Designing a minibinder against ribokinase

The target is a ribokinase from Peptostreptococcaceae: MEKICVIGSLNMDLVVNVCEMPKKGQTLIGSKFREIPGGKGGNQAVAASRLGGDVCMIGKVGNDGFGESLLKQLKADNVNTKYVQVEEGPSGVALITVDENAENAIVVSPGANFKLTETDIDKCIDAIKESATVVIQLETPVDTIKYALEKSKELGKFTILNPAPAVKLSDDIIKNVDLLTPNETELEILSGVSINCEDDIKKAANIMIEKGVKQLIVTLGSKGSLYLDKDTMEFKNHIK

The starting design is a 75-residue minibinder: ELTPERVIEALRELRERAEYSDNADDEVVNIAATVFVVFGRNVSPAEVDDLEEEFPDFSDDPALQNFLDTLEFFA

Predicted starting complex, target first:
């Protein structure tokens, strides 16, 4: 199995249940407080490692108890943490409130994740050089993401961008993505095409190929998925 | 080696980690698809067929279905 470098976020998710979302100025008594290791980068690294991958991670945690816990859990999941740096200050956290209808409200304090810099990518360049594939998300600074993609392409690496959470990206970033894996909402924002039907998805997907993405997988949840490159398009429809 | 047991274990862990994210089901599917491209590039069509035959019918599991779709796209 070829080596995989995940560059991305590490959060501790702090989850509480409530009967209803609090209104301005309101104090509610919640229940079932939980700490769940997370961050889109951490989640991808752990998933790849459990599938049997040889995974290293580039990222930052804070010099706090959450940072210690995040590192310990990555190591327990056989993720190589040599390139996960400890930054002075708090780790990333997500404050998650879940109501009785299983709807949630999320506030993210990025913490150390937003202190990941281009210089840190340079310090960790051996992680990229030793890997065949580099996997990135959108929970670290956009300038650092751009730089990491540029360096990865300069080194001849296959780049995968999970464009989550949904944000607009410049063509300078998109052109350095070999595989883009958006959902419908993310694809809508990236392409600028409103998606109301299957033809809209295909139109939006083609725009991303025109912007320089080599391969696209659009995940459609229970409706299936769409694969597209410059030569082919395959749609797997799972509704029915 | 990629086995049905590893896939199920990885998806279970991912669901636990993402359970309370803003779009948990979509995030699970999306992360699985992203990660599986790495493995799909290293498996043969025959290995894909073997994996699909070994899985029970998971037609009501979008994350597994999209995972298998990703495998087929790259095999």
């Amino acid at each position: 199995m070829e080596k995989i470098c995940v560059i991305g976020s590490l959060n501790m998710d702090l989850v509480v249940n409530v009967c209803e979302m609090p209104k301005k100025g309101q104090t509610l008594i919640g229940s079932k407080f939980r700490e769940i290791p997370g961050g889109k980068g951490g989640n991808q690294a752990v998933a790849a490692s459990r599938l049997g991958g040889d995974v290293c991670m580039i990222g930052k945690v804070g010099n706090d108890g959450f940072g210690e816990s995040l590192l310990k859990q990555l190591k327990a999941d056989n993720v190589n943490t040599k390139y996960v740096q400890v930054e002075e200050g708090p780790s990333g956290v997500a404050l998650i409130t879940v109501d009785e209808n299983a709807e949630n409200a999320i506030v993210v304090s990025p913490g150390a994740n937003f202190k990941l810099t281009e210089t840190d990518i340079d310090k960790c360049i051996d992680a990229i050089k030793e890997s065949a594939t580099v996997v990135i998300q959108l929970e670290t600074p956009v300038d650092t993401i751009k730089y990491a993609l540029e360096k990865s392409k300069e080194l001849g690496k296959f780049t995968i961008l999970n464009p989550a959470p949904a944000v607009k990206l410049s063509d300078d970033i998109i052109k350095n993505v070999d595989l883009l894996t958006p959902n419908e909402t993310e694809l809508e924002i990236l392409s600028g095409v409103s998606i109301n039907c299957e033809d809209d998805i295909k139109k939006a997907a083609n725009i991303m190929i025109e912007k320089g993405v080599k391969q696209l997988i659009v995940t459609l949840g229970s409706k299936g998925s769409l694969y597209l490159d410059k030569d082919t398009m395959e749609f797997k429809n799972h509704i029915k | 080696e990629l086995t049905p047991e590893r896939v199920i274990e990885a998806l279970r862990e991912l669901r636990e980690r993402a359970e309370y994210s803003d779009n948990a089901d979509d995030e699970v599917v999306n992360i699985a698809a992203t990660v599986f491209v790495v493995f799909g590039r290293n498996v043969s069509p025959a290995e894909v067929d073997d994996l699909e035959e070994e899985f029970p019918d998971f037609s009501d599991d979008p994350a597994l279905q999209n995972f298998l779709d990703t495998l087929e796209f790259f095999a």

The site combines a target helix running through K40, N43, A47, R50 and L51, a polar patch around N162, T181 and N183, and strands carrying I160, L179, I217 and Y227. The binder's first helix lies along that target helix, its second reaches the polar patch and nearby nonpolar residues, and its fourth meets the region around target Y227, K236 and H238.

All structures and outcomes here are computed predictions, and none has been measured. Each design is made from the best one so far, called the reference, and mutations are carried forward only if the design beats it. Mutated positions always belong to the binder.

Q: Binder L2 rests on target L51, D22 grazes target N104 and I106, and E27 in helix 2 forms a salt bridge with target K40. Do L2→R, D22→F and E27→D give better affinity than the reference has?

A: No, predicted affinity is poorer. R2 only brushes L51, and although the backbone of F22 hydrogen-bonds to K40, D27 makes no lasting contact. The shorter acid may reach the lysine less easily, but its effect cannot be separated from the others.

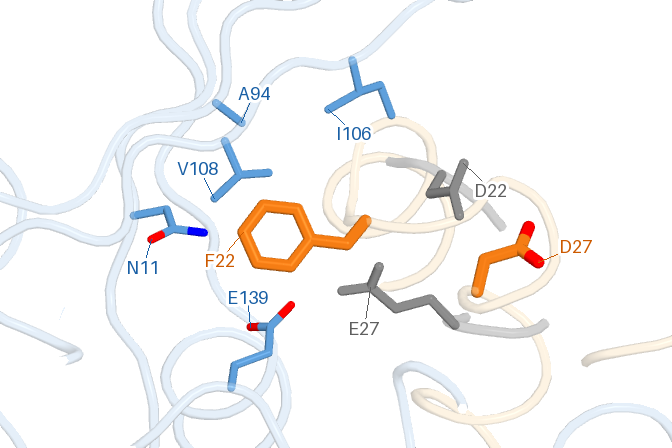
D22→F and E27→D near target N11, A94, I106, V108 and E139, with the old binder laid onto the new pose, old side chains gray, new ones orange and target residues blue. Throughout, dashed lines are the polar contacts of just the one model drawn; the description keeps to bonds found in a majority of the models.

Q: R6 in binder helix 1 lies against target L51 and G52, and V37 in helix 2 against target L179. Do R6→T and V37→A leave binding intact?

A: No, they impair modelled binding. T6 only skims L51, A37 hardly reaches target I160 and L179, and binder L2 loses its hold on L51. In this pose, the smaller side chains probably leave the interface less well filled.

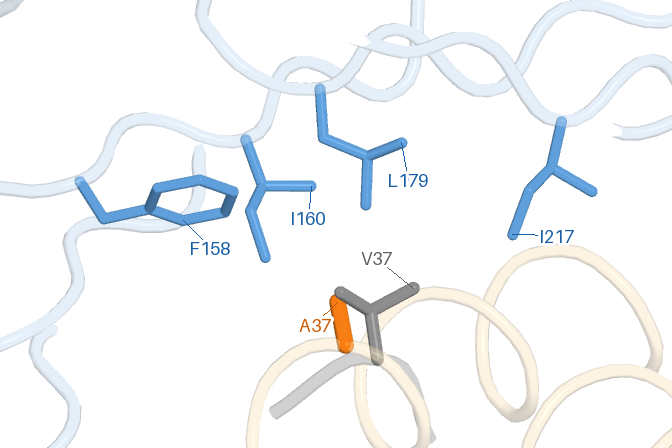
V37→A with target F158, I160, L179 and I217.

Q: Binder E1 brushes target L51, while N30 in helix 2 hydrogen-bonds to target N162, T219 and the backbone of T181. Does combining E1→Y with N30→I raise binding?

A: It doesn't; it lowers predicted binding. Y1 finds no stable partner, and I30 sits against N162 and T181 without hydrogen bonds. Isoleucine's side chain cannot form them, so it likely suits this polar patch less well than an amide.

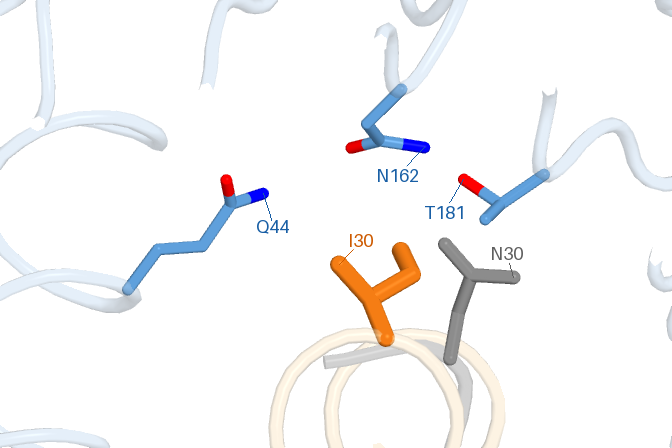
N30→I with target Q44, N162 and T181, the old binder overlaid on the new pose.

Q: Binder loop residue N23 lightly touches target N183, and F67 in helix 4 has no consistent contact. Would one expect the variant with N23→F and F67→W to bind less well than the reference?

A: Yes, weaker binding is expected. F23 settles against target G39, K40 and E139, while W67 remains unengaged. Binder N30 loses its bond to the backbone of target T181. Placing a nonpolar ring beside charged groups may cost more than the added contact returns.

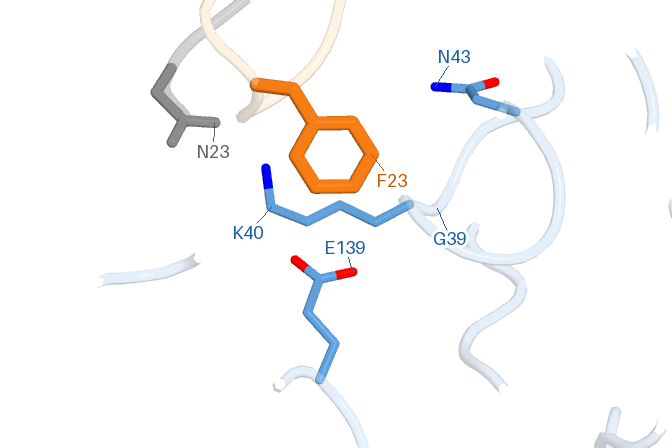
N23→F with target G39, K40, N43 and E139, the old binder overlaid on the new pose.

Q: Binder A10 in helix 1 nestles against target R50 and L51. D26 in helix 2 hydrogen-bonds to target N183, and N66 in helix 4 to the backbone of target G221. Is the design with A10→G, D26→S and N66→D predicted to be an improvement?

A: No, it is a step backward. G10 and S26 make only glancing contacts, and D66 bonds to target H238 instead. Lost packing and hydrogen bonds could both contribute, and glycine also tends to loosen a helix.

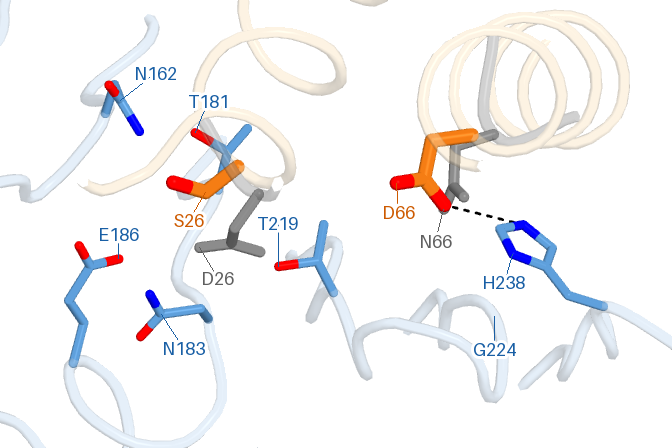
N66→D and D26→S with target N162, T181, N183, E186, T219, G224 and H238.

Q: Binder loop residue R41 leans on target F158, and E72 in helix 4 forms a salt bridge with target K236. Is the design with R41→E and E72→Q better, worse or tied?

A: It is computed to be worse. E41 lets go of F158, and Q72 holds K236 by a hydrogen bond alone. Losing the charge pair, the arginine's contact with the ring, or both is the likely cost.

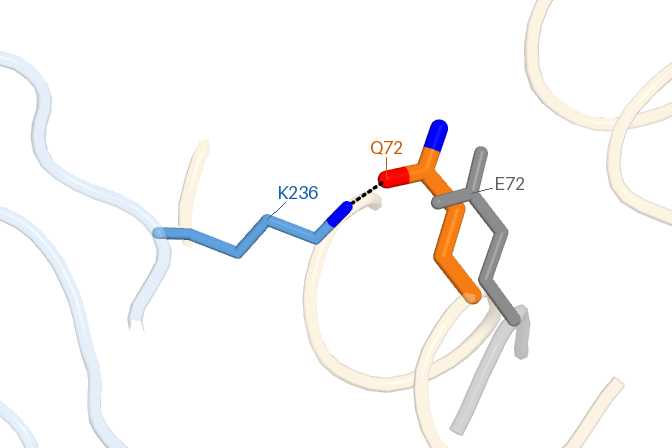
E72→Q with target K236.

Q: E13 in binder helix 1 forms a salt bridge with target R50 but sits near the like charge of target D77. V29 in helix 2 touches target T219. Do E13→F and V29→E give better affinity than the reference has?

A: Yes, predicted affinity is better, and this design becomes the reference. F13 spreads over target N43, V46, A47 and R50. E29 keeps the T219 contact and hydrogen-bonds to the backbone of target G221. The ring plausibly covers the target helix better while removing repulsion from D77, though either mutation could account for the gain.

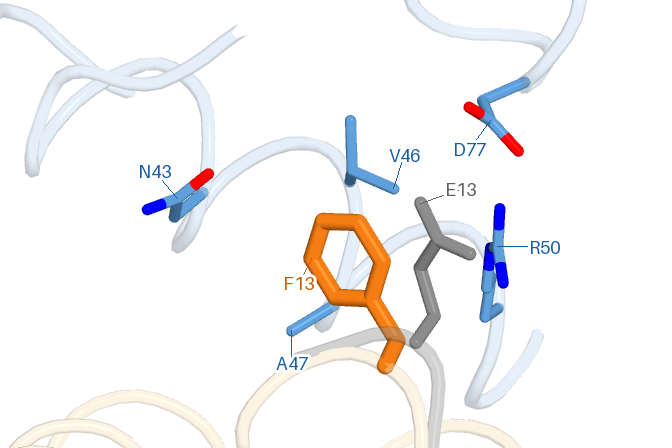
E13→F with target N43, V46, A47, R50 and D77.

Q: Binder E9 in helix 1 pairs with target R50. In helix 4, D69 hydrogen-bonds to target S225 and touches K236, while binder F73 lies among target I217, S225, L226, Y227, E234 and K236. Do E9→S, D69→L and F73→Y leave binding intact?

A: No, they impair predicted binding severely. S9 loses the salt bridge, L69 rests on target K236 and H238, and Y73 now hydrogen-bonds to S225. The tyrosine's bonds apparently do not make up for removing acids beside positively charged target residues.

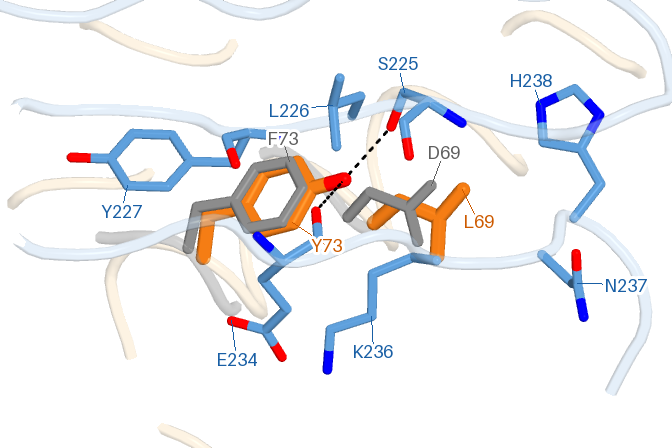
F73→Y and D69→L with target S225, L226, Y227, E234, K236, N237 and H238.

Q: In binder helix 4, L68 has no regular partner, D69 bonds to target S225, and F73 covers the patch around target Y227. Does combining L68→R, D69→L and F73→Y raise binding?

A: It doesn't; computed binding falls. R68 stays unengaged, L69 meets target G224 and H238, and Y73 keeps only Y227 and K236. The lost bond and narrower ring contact may explain the drop. It is smaller than in the previous design, hinting that E9→S adds to the harm there.

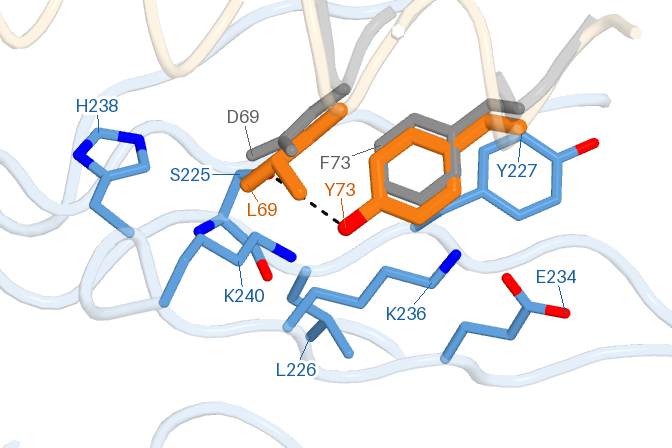
F73→Y and D69→L with target S225, L226, Y227, E234, K236, H238 and K240.

Q: Binder R6 lies on target L51 and G52, loop residue S59 has no lasting contact, and binder D69 engages target S225 and K236. Would one anticipate weaker binding with R6→S, S59→E and D69→E?

A: Yes, weaker binding is predicted. S6 retains only L51, E59 gains no partner, and E69 merely grazes target H238. Binder E72 also loses its salt bridge to K236. Since position 69 keeps its charge, side-chain length may matter there, although R6→S could share the blame.

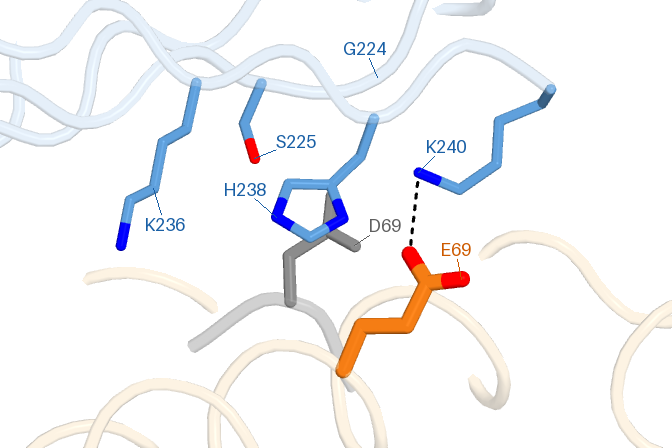
D69→E with target G224, S225, K236, H238 and K240.

Q: Binder N30 hydrogen-bonds to target N162 and the T181 backbone, R41 leans on target F158, and Q65 in helix 4 touches target H238. Are N30→D, R41→L and Q65→R predicted to improve on the reference?

A: No, they are a step backward. D30 bonds to target T219 but sits close to the negative target E186. L41 loses F158, while R65 adds a hydrogen bond to H238. Charge repulsion and the lost ring contact probably outweigh that addition.

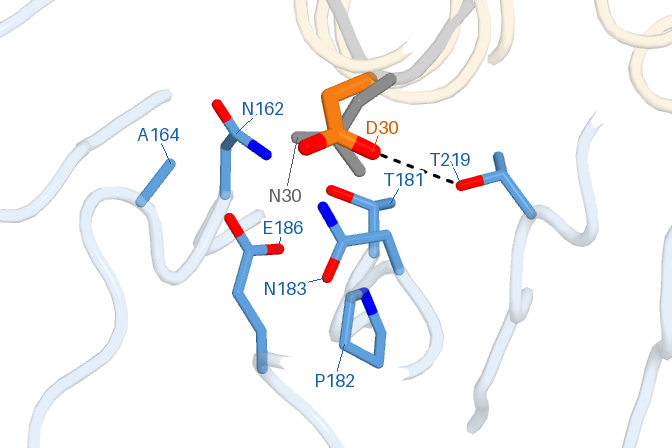
N30→D with target N162, A164, T181, P182, N183, E186 and T219.

Q: Y20 in binder helix 1 covers target V15, R34, I36, I96 and V98 and hydrogen-bonds to R34, while binder D69 bonds to target S225. Is the design with Y20→L and D69→L better, worse or tied?

A: The prediction is worse. L20 keeps just V15, I36 and a backbone bond to target N104. L69 touches target K236 without bonding to S225, and binder E72 loses its salt bridge. Leucine seems too small to replace the ring and too nonpolar to replace the acid.

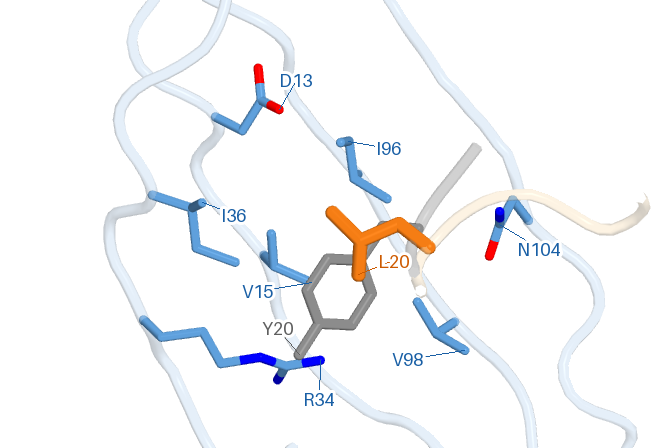
Y20→L with target D13, V15, R34, I36, I96, V98 and N104.

Q: Binder R6 rests on target L51 and G52. R17, also in helix 1, touches target P37 and N43 and bonds to the P37 backbone, while binder N66 skims target T219 and S225. Do R6→E, R17→N and N66→D give better affinity?

A: No, predicted affinity is far poorer. The binder cannot be placed reliably on the target, so there are no contacts to explain the result. Losing long arginines while becoming much more negative is one possible cause.

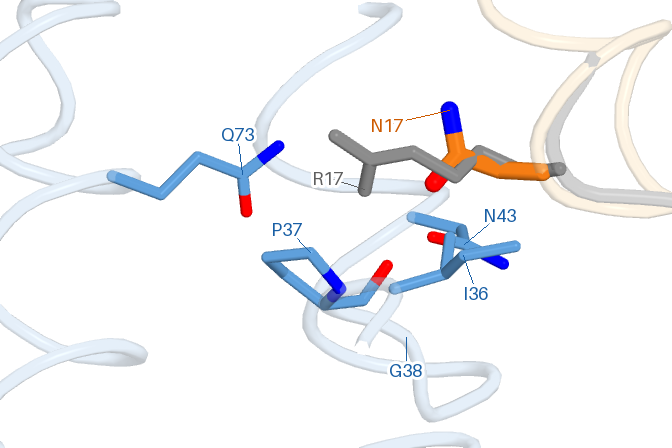
R17→N with target I36, P37, G38, N43 and Q73.

Q: Binder D22 grazes target N104 and I106, binder L68 is unengaged, and F74 in helix 4 sits against target L179, Q215, I217 and Y227. Do D22→E, L68→A and F74→L leave binding intact?

A: No, they impair modelled binding. None of the new side chains holds a stable contact. Because only F74 was well engaged beforehand, the likeliest cause is that leucine cannot reach across this largely nonpolar patch.

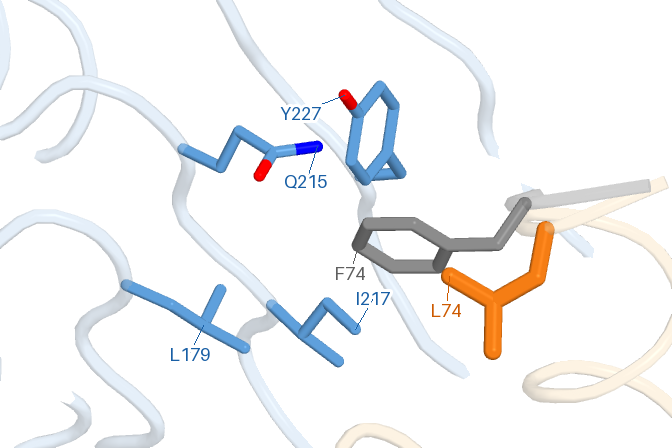
F74→L with target L179, Q215, I217 and Y227.

Q: Binder L14 in helix 1 touches target A47, E27 pairs with target K40, and E52 in helix 3 has no regular partner. Does combining L14→M, E27→D and E52→R raise binding?

A: It doesn't; it lowers predicted binding. M14 still meets A47, D27 keeps the salt bridge this time, and R52 remains unengaged. Contacts elsewhere are both gained and lost, leaving no clear explanation.

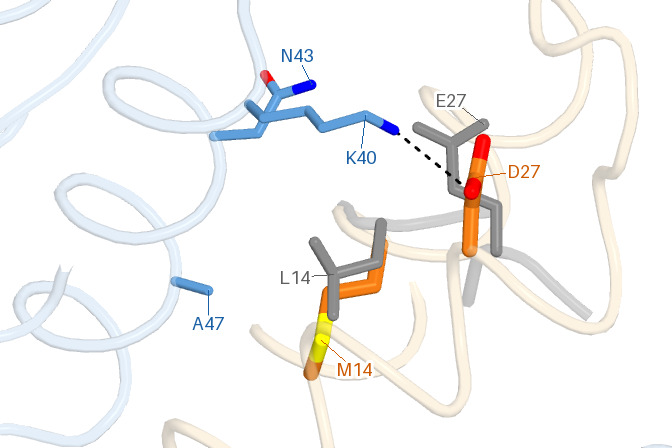
L14→M and E27→D with target K40, N43 and A47.

Q: In binder helix 2, E27 pairs with target K40, and F39 lies among target M1, A48, L51 and G53. Would one expect the variant with E27→D and F39→Q to bind less well?

A: Yes, weaker binding is expected. D27 loses the salt bridge, and Q39 only brushes target L51, G52 and G53. A polar amide is probably a poor substitute for a ring on this nonpolar surface, though the shorter acid may contribute.

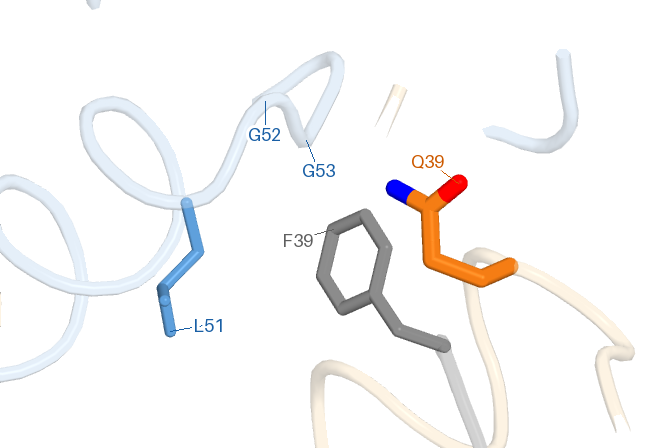
F39→Q with target L51, G52 and G53, the old binder overlaid on the new pose.

Q: Binder loop residue D22 grazes target N104 and I106. In helix 2, F36 rests on target L51, and V37 on target I160 and L179. Are D22→G, F36→Y and V37→A predicted to improve on the reference?

A: Yes, and this design becomes the reference. The binder shifts on the target: Y36 now lies against target F158, I160 and L179, A37 meets target I4, and G22 just brushes N104. Binder D26 gains a salt bridge with target K40 and binder E29 a hydrogen bond to target N183, while helix 1 gives up some contacts. V37→A also appears in an earlier losing design, so its value probably depends on context. A more flexible loop and a smaller neighbor may let the tyrosine reach the strands, but no mutation is tested alone.

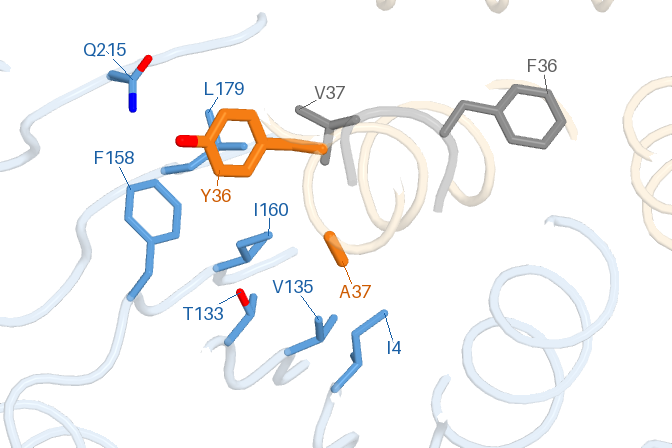
V37→A and F36→Y with target I4, T133, V135, F158, I160, L179 and Q215, the old binder overlaid on the new pose.

The best design overall carries E13→F, D22→G, V29→E, F36→Y and V37→A. It is predicted to bind far better than the start, with a confidently modelled interface.

Its sequence is: ELTPERVIEALRFLRERAEYSGNADDEVENIAATVYAVFGRNVSPAEVDDLEEEFPDFSDDPALQNFLDTLEFFA

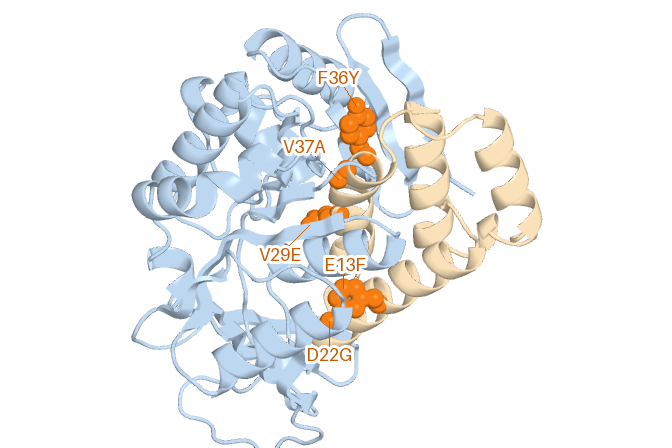
The whole final complex, with the target pale blue, the binder pale orange and side chains that differ from the start as orange spheres.

Because every design changes several residues, lessons about single positions are inferences. The predictions favor aromatic side chains across the site: binder F13 on the target helix around V46 and A47, Y20 on target R34 and I36, Y36 on target F158, I160 and L179, F39 on target L51, and F73 and F74 around target Y227. In the best pose, small residues at binder positions 22 and 37 accompany Y36.

They also favor well-matched polar groups. These include long arginines at binder positions 6, 17 and 41, a neutral amide at 30, and acids at 26, 29, 69 and 72, which finally face target K40, N183, H238 and K236 respectively. Designs fare worse when they trade the rings at binder positions 20, 39 or 74 for smaller side chains, replace D69 with leucine or glutamate, shorten E27, remove the charge from E9 or E72, or put a nonpolar or acidic residue at 30.